The surface covered by this antibody Fv is mostly loop, flanked by strands and a little helix, on a DUF192 domain-containing protein from Candidatus Kaiserbacteria. All structures and binding effects here are computed, not measured, and may be mistaken.

Target sequence: MQNSAQTPLPVAATQNPASSTVRIGGETLRVTVAATEAARERGLSGRTGLLGDEGMLFVFPRDGTYAFWMKDMLFSIDIIWISPGGRIVHVAPNVSPATYPEDFVSPASARYVLEVPAGFVDAHGVKVGDIVGL

Starting binder: VH: EVQLVESGGGLVQPGGSLRLSCAASGFTFSDGMMHWVRQAPGKGLEWVAVINPKDGQTAYADSVKGRFTISADTSKNTAYLQMNSLRAEDTAVYYCARNGSLTVPAIIYWGQGTLVTVSS VL: DIQMTQSPSSLSASVGDRVTITCRASQDIFFSLAWYQQKPGKAPKLLIYSADRLQSGVPSRFSGSGSGTDFTLTISSLQPEDFATYYCQQFLYAPETFGQGTKVEIK

Modelled complex:
Amino acid sequence: MQNSAQTPLPVAATQNPASSTVRIGGETLRVTVAATEAARERGLSGRTGLLGDEGMLFVFPRDGTYAFWMKDMLFSIDIIWISPGGRIVHVAPNVSPATYPEDFVSPASARYVLEVPAGFVDAHGVKVGDIVGL
Amino acid sequence: EVQLVESGGGLVQPGGSLRLSCAASGFTFSDGMMHWVRQAPGKGLEWVAVINPKDGQTAYADSVKGRFTISADTSKNTAYLQMNSLRAEDTAVYYCARNGSLTVPAIIYWGQGTLVTVSS
Amino acid sequence: DIQMTQSPSSLSASVGDRVTITCRASQDIFFSLAWYQQKPGKAPKLLIYSADRLQSGVPSRFSGSGSGTDFTLTISSLQPEDFATYYCQQFLYAPETFGQGTKVEIK
């Protein structure tokens, strides 16, 4: 089945694997990748949890200060902003669904955002300046 | 030992209401999600609703949205399903169910179910 | 909503047979797939979660595989107690939909 009218998608920006791995805080996480605008907008909304070794990696086409929110979230998470070089530039720990409509924004530019179960950052000593293996 | 015990099922006329209860024990009630899953006679499983007892956040299947309300009382370790405007197609065994935790999101624990029959 | 389609709807098998049941999601659910066994008059029992992780207390003859949209439950050597109905369920997003079930019957 093919739609010949569609423009081919860029390999890096639009061909996301079903899952990938991320190394952070001495752990290896299995991540789902949100690299399209639609996937990033959906995020973890409607999920009932994350496995302890699971996360969602948001991939943006450009560096920027991206806002995140808890719309339609059912549980708390940690949000981790990551530079293009893989360095953590900001962390919002234990973000509750009750905070919506509040936005969470990194003060520094990021290329990636990693969302993980609430308490992960504290449990693994994750801090600003740490290197994430993407 | 984990136990989930449903109650409140019975016979009700179309348009009626019924409240199901699920008494839980053997785990920390607020560390996971409580679900309702139903099974019409001779049919498969249908997910109905979920609540996070810690924050009160909920989600519903489209087939019950606006008619059913899931709730939880953490002081009693009990989840509830208020069913309003009942229809014949709501006839089913209703299972209370529980995931492992917020980090083990798959449903692990099931009650034995309570039968709801909606008929004239 | 994410639709889950199981295949086959039923099968007949003998003790010792290798049994394979498939489940297809209408959209990418990554690894958020569980398998349940249900015997008549009983509540379902979790066998496999996260597509391939065996639940505690479940015999090792059960295994799961797949990711994305296509998933498989395998029973390597069917035992008498394995005659039951099997359901897949996606737990990626609410509503956490189930497949229609696969009945495994004695041949």
């Amino acid at each position: 089945m093919q739609n010949s009218a569609q423009t081919p998608l860029p390999v890096a920006a639009t061909q996301n694997p079903a899952s990938s791995t991320v190394r952070i805080g001495g752990e290896t996480l299995r991540v789902t990748v949100a690299a399209t605008e639609a996937a990033r907008e959906r995020g973890l909304s409607g999920r009932t949890g994350l496995l302890g070794d699971e996360g969602m990696l948001f991939v943006f086409p450009r560096d920027g200060t991206y806002a995140f929110w808890m719309k339609d979230m059912l549980f708390s998470i940690d949000i981790i902003w990551i530079s293009p070089g893989g360095r953590i530039v900001h962390v919002a720990p234990n973000v509750s669904p009750a905070t919506y409509p509040e936005d969470f924004v990194s003060p520094a530019s990021a290329r990636y955002v990693l969302e993980v179960p609430a308490g992960f950052v504290d449990a693994h000593g994750v801090k600003v300046g740490d290197i994430v293996g993407l | 030992e984990v136990q989930l015990v449903e109650s409140g099922g019975g016979l009700v006329q179309p348009g009626g209401s019924l409240r199901l209860s699920c008494a839980a024990s053997g785990f920390t009630f607020s560390d996971g999600m409580m679900h309702w899953v139903r099974q019409a006679p001779g049919k498969g499983l249908e997910w109905v609703a979920v609540i996070n007892p810690k924050d009160g956040q909920t989600a519903y299947a489209d087939s019950v949205k606006g008619r059913f309300t899931i709730s939880a009382d953490t002081s009693k370790n009990t989840a509830y399903l208020q069913m309003n405007s009942l229809r014949a197609e709501d006839t089913a065994v209703y299972y209370c169910a529980r995931n492992g935790s917020l980090t083990v999101p798959a449903i692990i624990y099931w009650g034995q179910g309570t039968l709801v029959t909606v008929s004239s | 909503d994410i639709q889950m389609t199981q295949s086959p709807s039923s099968l007949s098998a003998s003790v010792g047979d290798r049994v394979t049941i498939t489940c297809r999601a209408s959209q990418d659910i990554f690894f958020s797939l569980a398998w349940y066994q249900q015997k008549p008059g009983k509540a379902p029992k979790l066998l496999i979660y996260s597509a391939d992780r065996l639940q505690s207390g479940v015999p090792s003859r059960f295994s799961g595989s797949g990711s994305g949209t296509d998933f498989t439950l395998t029973i390597s050597s069917l035992q008498p107690e394995d005659f039951a109905t099997y359901y897949c369920q996606q737990f990626l997003y609410a509503p956490e939909t189930f497949g229609q079930g696969t009945k495994v019957e004695i041949k």

Numbering is sequential along each chain. Binder residues are marked HC (heavy chain) or LC (light chain), and unmarked residues belong to the target.

The target's Arg42 to Glu54 stretch runs through the site, meeting CDR-L3 and CDR-H3. On one side, CDR-H1 and CDR-H2 reach Leu74, Phe75 and Pro97; on the other, CDR-L1 lies over Arg30 and Thr32. Each mutant is built on and compared with the incumbent, the best design so far, which begins as the starting binder.

## Mutant 1

In a word, the prediction for HC Thr103Tyr + LC Phe31Glu + LC Asp52Tyr is neutral. HC Tyr103 keeps the threonine's backbone hydrogen bond to Gly52 and its contact with Pro117. LC Glu31 gives up the phenylalanine's broad contact with Ser19, Arg30, Thr32, Leu51 and Glu54, while LC position 52 goes from grazing Arg30 to no stable contact. The salt bridge from LC Arg53 to Asp53 also disappears. The contacts do not explain why these losses are tolerated, and the incumbent stays.

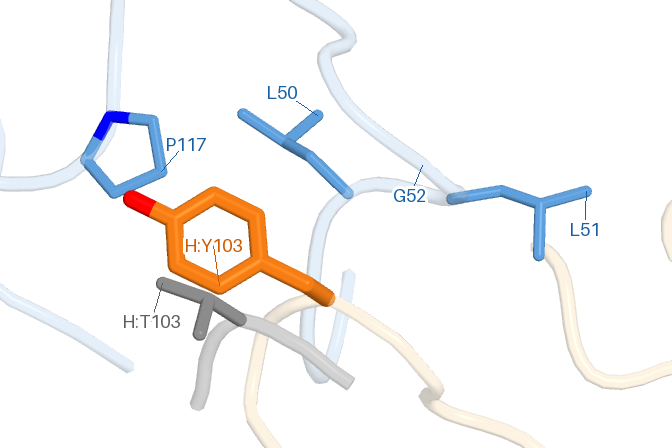
HC Thr103Tyr beside Leu50, Leu51, Gly52 and Pro117, with the old side chain gray, the new one orange and target residues blue. Throughout, dashed lines are the polar contacts of just the one model drawn; some don't hold up in repeat predictions, and the text doesn't count them.

## Mutant 2

Against the incumbent, HC Pro105Lys + LC Asp28Phe + LC Phe30Leu is probably a far weaker binder. Originally HC Pro105 rests against Gly49, Leu50 and Leu51, LC Phe30 covers Thr32, and LC Asp28 has no lasting partner. The mutant cannot be placed reliably on the target, so its contacts are unknown. A flexible, charged lysine may be a poor substitute for proline beside leucines, but no single mutation can be blamed.

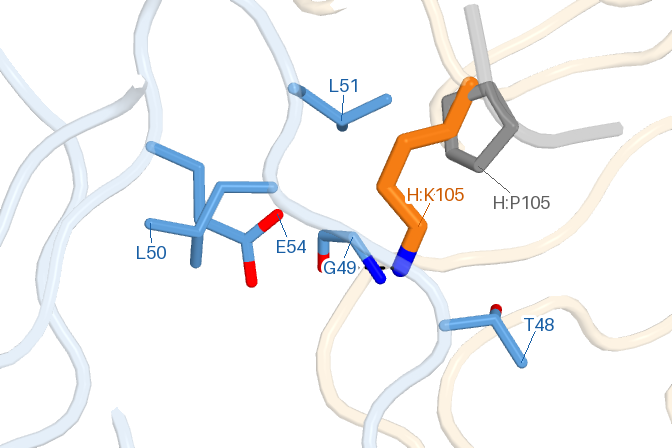
HC Pro105Lys with target Thr48, Gly49, Leu50, Leu51 and Glu54.

## Mutant 3

The computed outcome of HC Val50Ile + HC Asn52His + LC Glu96Val is negative for binding. HC Ile50 still meets Thr48, and HC His52 keeps the hydrogen bond to the Leu74 backbone while adding contact with Leu74 and Phe75. However, HC Met33 loses those same residues, and LC Val96 cannot make the glutamate's hydrogen bond to Thr48. Displaced packing and the missing polar partner may both contribute, despite new hydrogen bonds elsewhere to Ser76 and Thr48.

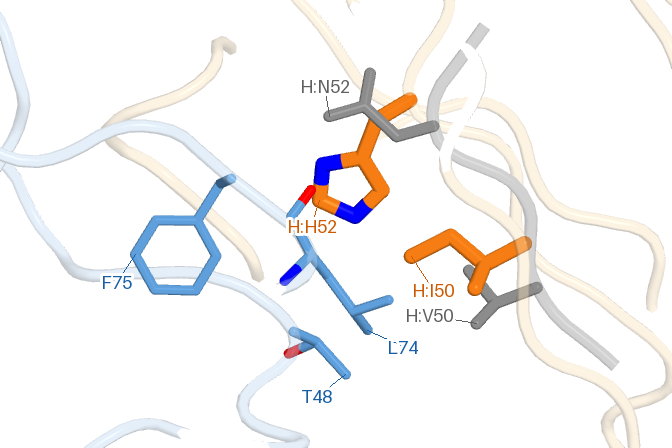
HC Asn52His and HC Val50Ile with target Thr48, Leu74 and Phe75.

## Mutant 4

Next to the incumbent, HC Gln57Lys is predicted to bind about equally well. Both side chains lie against Leu74 and Pro97, suggesting that their aliphatic stems matter more than their tips. The starting binder remains the incumbent.

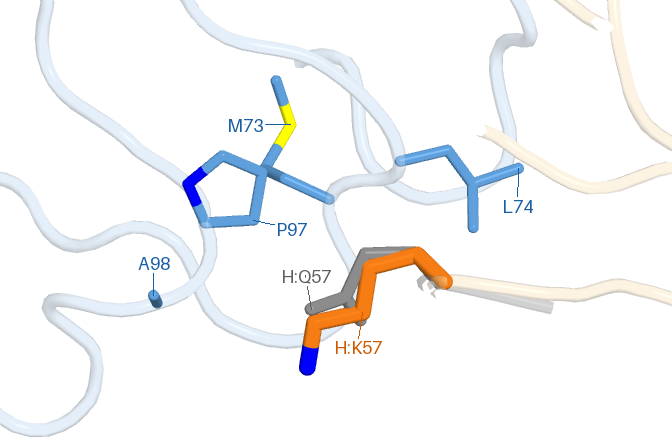
HC Gln57Lys with target Met73, Leu74, Pro97 and Ala98.

## Mutant 5

LC Phe30His + LC Ser50Tyr + LC Tyr93Ser is expected to bind about as tightly as the incumbent. LC His30 keeps a ring on Thr32. LC Ser93 touches only Gly46, where the tyrosine spans Arg42 and Ser45 to Arg47 and hydrogen-bonds to the Gly43 backbone. Meanwhile LC Tyr50 settles against Arg30, Leu51 and Glu54, a patch the serine hardly reaches. The gain may offset the loss, and none of these mutations is kept.

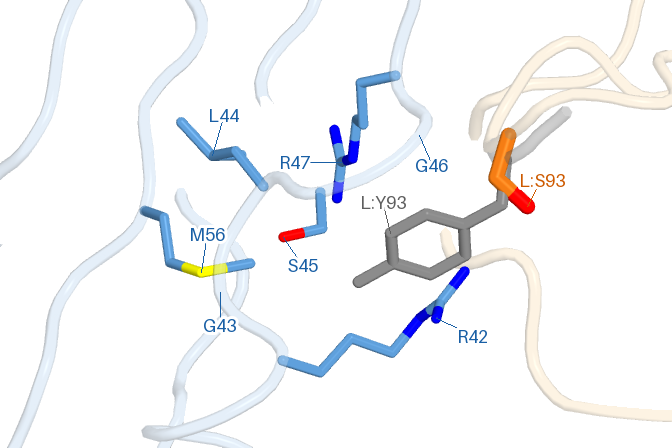
LC Tyr93Ser with target Arg42 to Arg47 and Met56.

## Mutant 6

For HC Asp55Phe, the one-word prediction is better. The aspartate in CDR-H2 only brushes Ser96 and Pro97, whereas phenylalanine sits against both. Aromatic rings pair well with proline, which plausibly explains the gain even though HC Leu102 and HC Thr103 lose some contacts. This mutant becomes the incumbent.

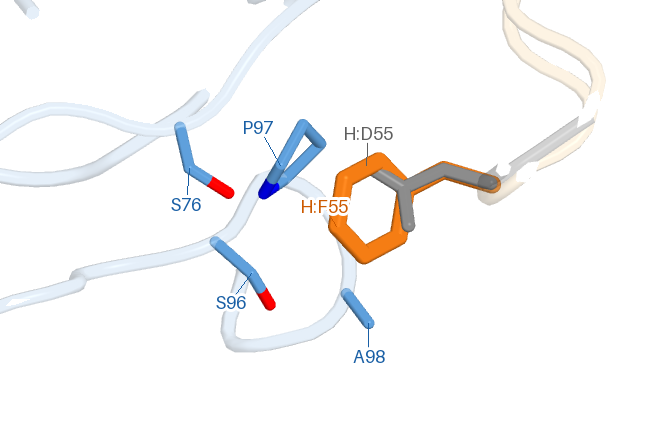
HC Asp55Phe with target Ser76, Ser96, Pro97 and Ala98.

## Mutant 7

LC Tyr93Ala is probably a weaker binder than the incumbent. Alanine merely skims Gly46 and Arg47, losing the tyrosine's broad footprint and its hydrogen bond to Gly43. This supports the idea that another mutation compensates for the serine in mutant 5.

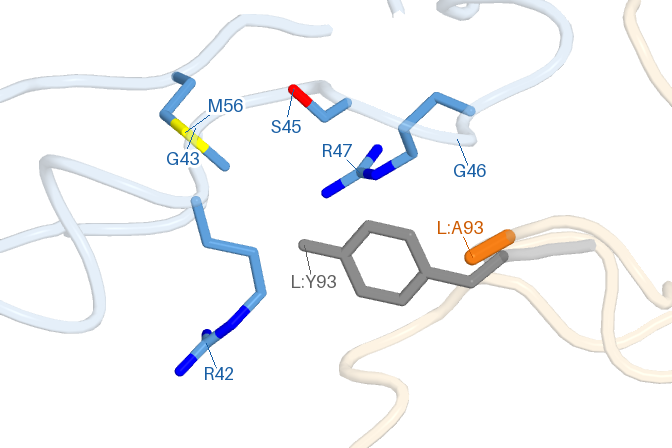
LC Tyr93Ala with target Arg42, Gly43, Ser45, Gly46, Arg47 and Met56.

## Mutant 8

For LC Phe31Asn, the computed effect on binding is negative. In the incumbent the ring lies across Arg30, Leu51 and Glu54; asparagine scarcely reaches Arg30. Recovered CDR-H3 contacts with Leu50 and Pro117 do not make up the difference. The ring appears useful, although mutant 1 tolerates glutamate here alongside other mutations.

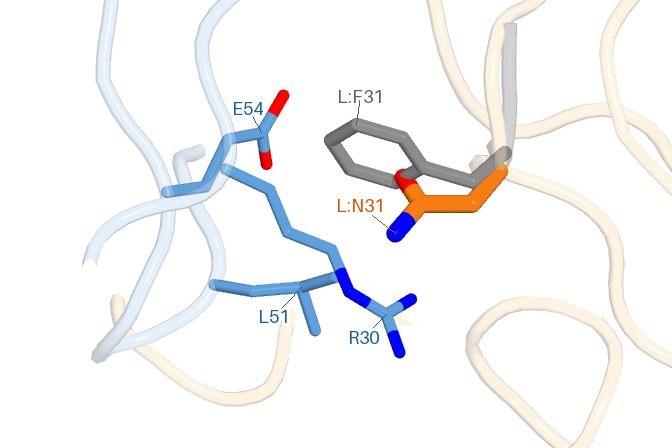
LC Phe31Asn with target Arg30, Leu51 and Glu54.

## Mutant 9

Compared with the incumbent, LC Phe30Asp is modelled as binding far worse. Aspartate keeps the phenylalanine's contact with Thr32 and even adds a hydrogen bond to it, so the contacts alone do not explain the drop. One possibility is that stripping water from the carboxylate costs more than the bond returns.

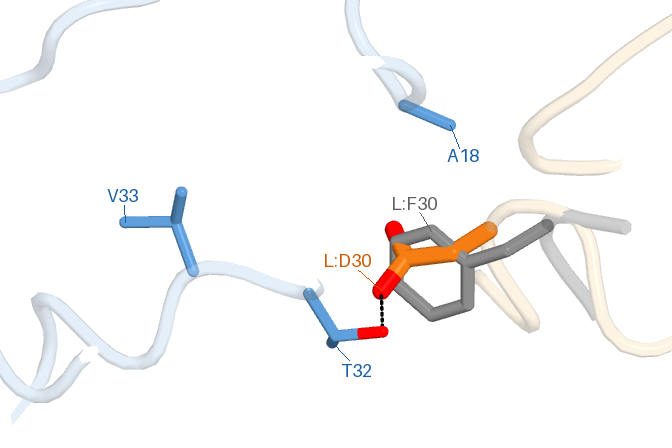
LC Phe30Asp with target Ala18, Thr32 and Val33.

## Mutant 10

LC Tyr93Lys is expected to bind less tightly than the incumbent. Lysine reaches only Gly46, giving up the tyrosine's other contacts, including the Gly43 hydrogen bond. Length apparently cannot replace a flat ring, and positive charge may be unwelcome near Arg42 and Arg47.

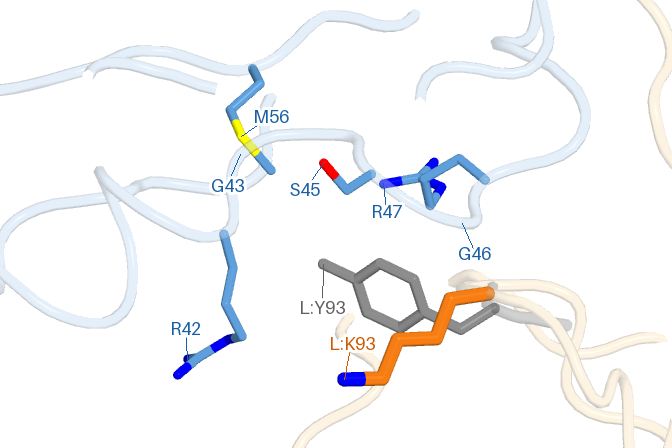
LC Tyr93Lys with target Arg42, Gly43, Ser45, Gly46, Arg47 and Met56.

## Mutant 11

Neutral best sums up the prediction for LC Arg53Gln. The arginine in CDR-L2 forms a salt bridge with Asp53 but also sits near the like charge of Arg30. Glutamine engages neither, so attraction and repulsion may roughly cancel. The incumbent keeps its arginine.

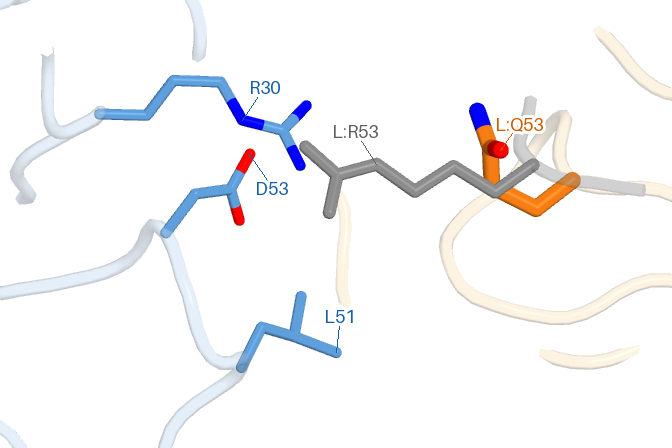
LC Arg53Gln with target Arg30, Leu51 and Asp53.

## Mutant 12

Relative to the incumbent, LC Phe30Gly is probably the weaker binder. Glycine leaves Thr32 and just grazes Ser19, while neighboring LC Phe31 trades Glu54 for Ser19. The ring may both cover Thr32 and help position CDR-L1. Removing the side chain is less damaging than substituting aspartate, consistent with an added penalty for that charge.

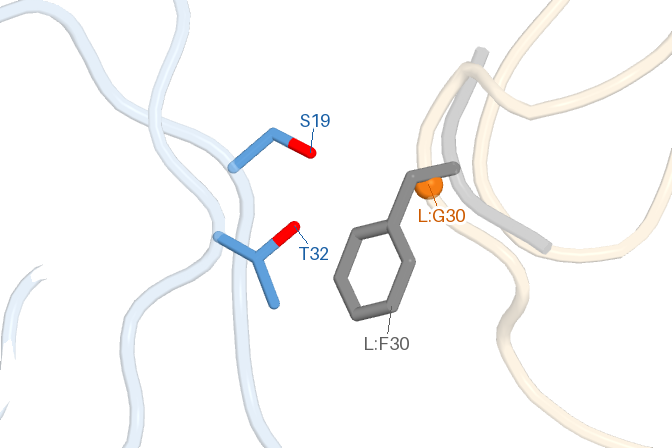
LC Phe30Gly with target Ser19 and Thr32.

## Mutant 13

The computed result for LC Leu92Phe is positive for binding. In the incumbent, leucine touches only Arg47. Phenylalanine extends to Thr32 as well, and the backbone hydrogen bond to Arg47 seen in the starting binder returns. The larger ring seems to bridge strand and loop, and this mutant takes over as incumbent.

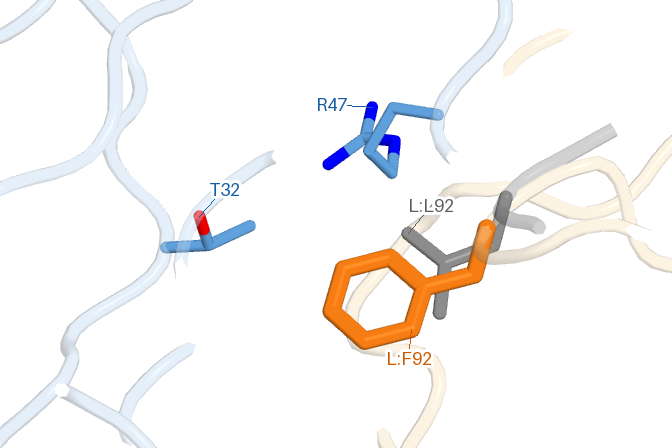
LC Leu92Phe with target Thr32 and Arg47.

## Mutant 14

HC Gln57Lys + LC Phe30Tyr + LC Ala94Val is predicted to bind better than the incumbent. HC Lys57 stays against Leu74 and Pro97, and LC Tyr30 keeps a ring on Thr32. LC Val94 preserves the backbone hydrogen bond to Gly46 and adds close packing there. Around Arg30, a hydrogen bond from LC Ser50 appears and a salt bridge from LC Asp52 is lost. The lysine's neutral result in mutant 4 points toward the LC mutations, but neither is tested alone. All three are kept.

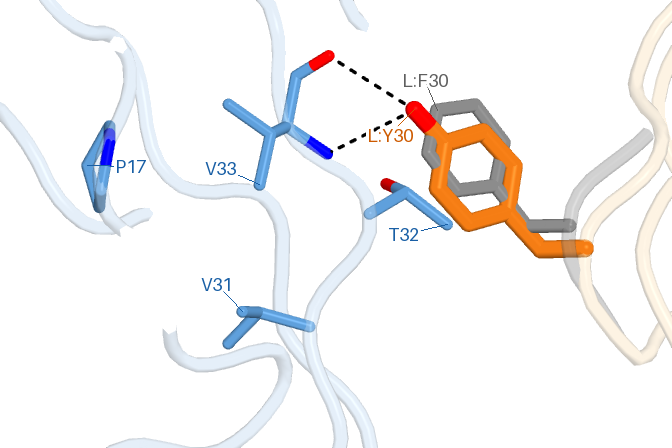
LC Phe30Tyr with target Pro17, Val31, Thr32 and Val33.

## What the target wants

The best design is mutant 14, carrying HC Asp55Phe + HC Gln57Lys + LC Phe30Tyr + LC Leu92Phe + LC Ala94Val. It has a confidently modelled interface and is predicted to bind far better than the starting binder.

Final binder: VH: EVQLVESGGGLVQPGGSLRLSCAASGFTFSDGMMHWVRQAPGKGLEWVAVINPKFGKTAYADSVKGRFTISADTSKNTAYLQMNSLRAEDTAVYYCARNGSLTVPAIIYWGQGTLVTVSS VL: DIQMTQSPSSLSASVGDRVTITCRASQDIYFSLAWYQQKPGKAPKLLIYSADRLQSGVPSRFSGSGSGTDFTLTISSLQPEDFATYYCQQFFYVPETFGQGTKVEIK

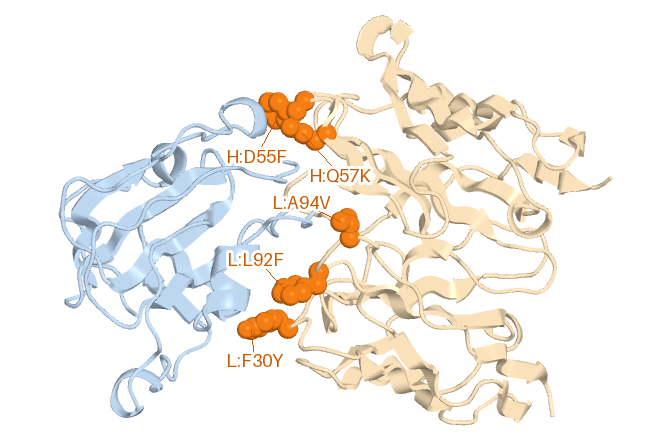
The whole final complex, with the target pale blue, the binder pale orange and side chains that differ from the start as orange spheres.

The predictions favor aromatic rings around a backbone-bonded central loop: HC Phe55 against Pro97, LC Phe92 between Thr32 and Arg47, LC Tyr93 along Arg42 to Arg47, LC Phe31 over Arg30 and Leu51, and tyrosine or phenylalanine at LC position 30 on Thr32.

In the center, the final model retains backbone hydrogen bonds from HC Leu102, HC Thr103 and LC Val94 to Leu50, Gly52 and Gly46, respectively. HC Pro105, HC Asn52 and LC Glu96 are sensible to keep, though they are changed only in combinations. HC position 57 accepts glutamine or lysine, and LC position 53 arginine or glutamine.

The predictions argue against small or charged replacements for the rings at LC positions 30, 31 and 93 when made without compensation elsewhere, above all aspartate at LC position 30.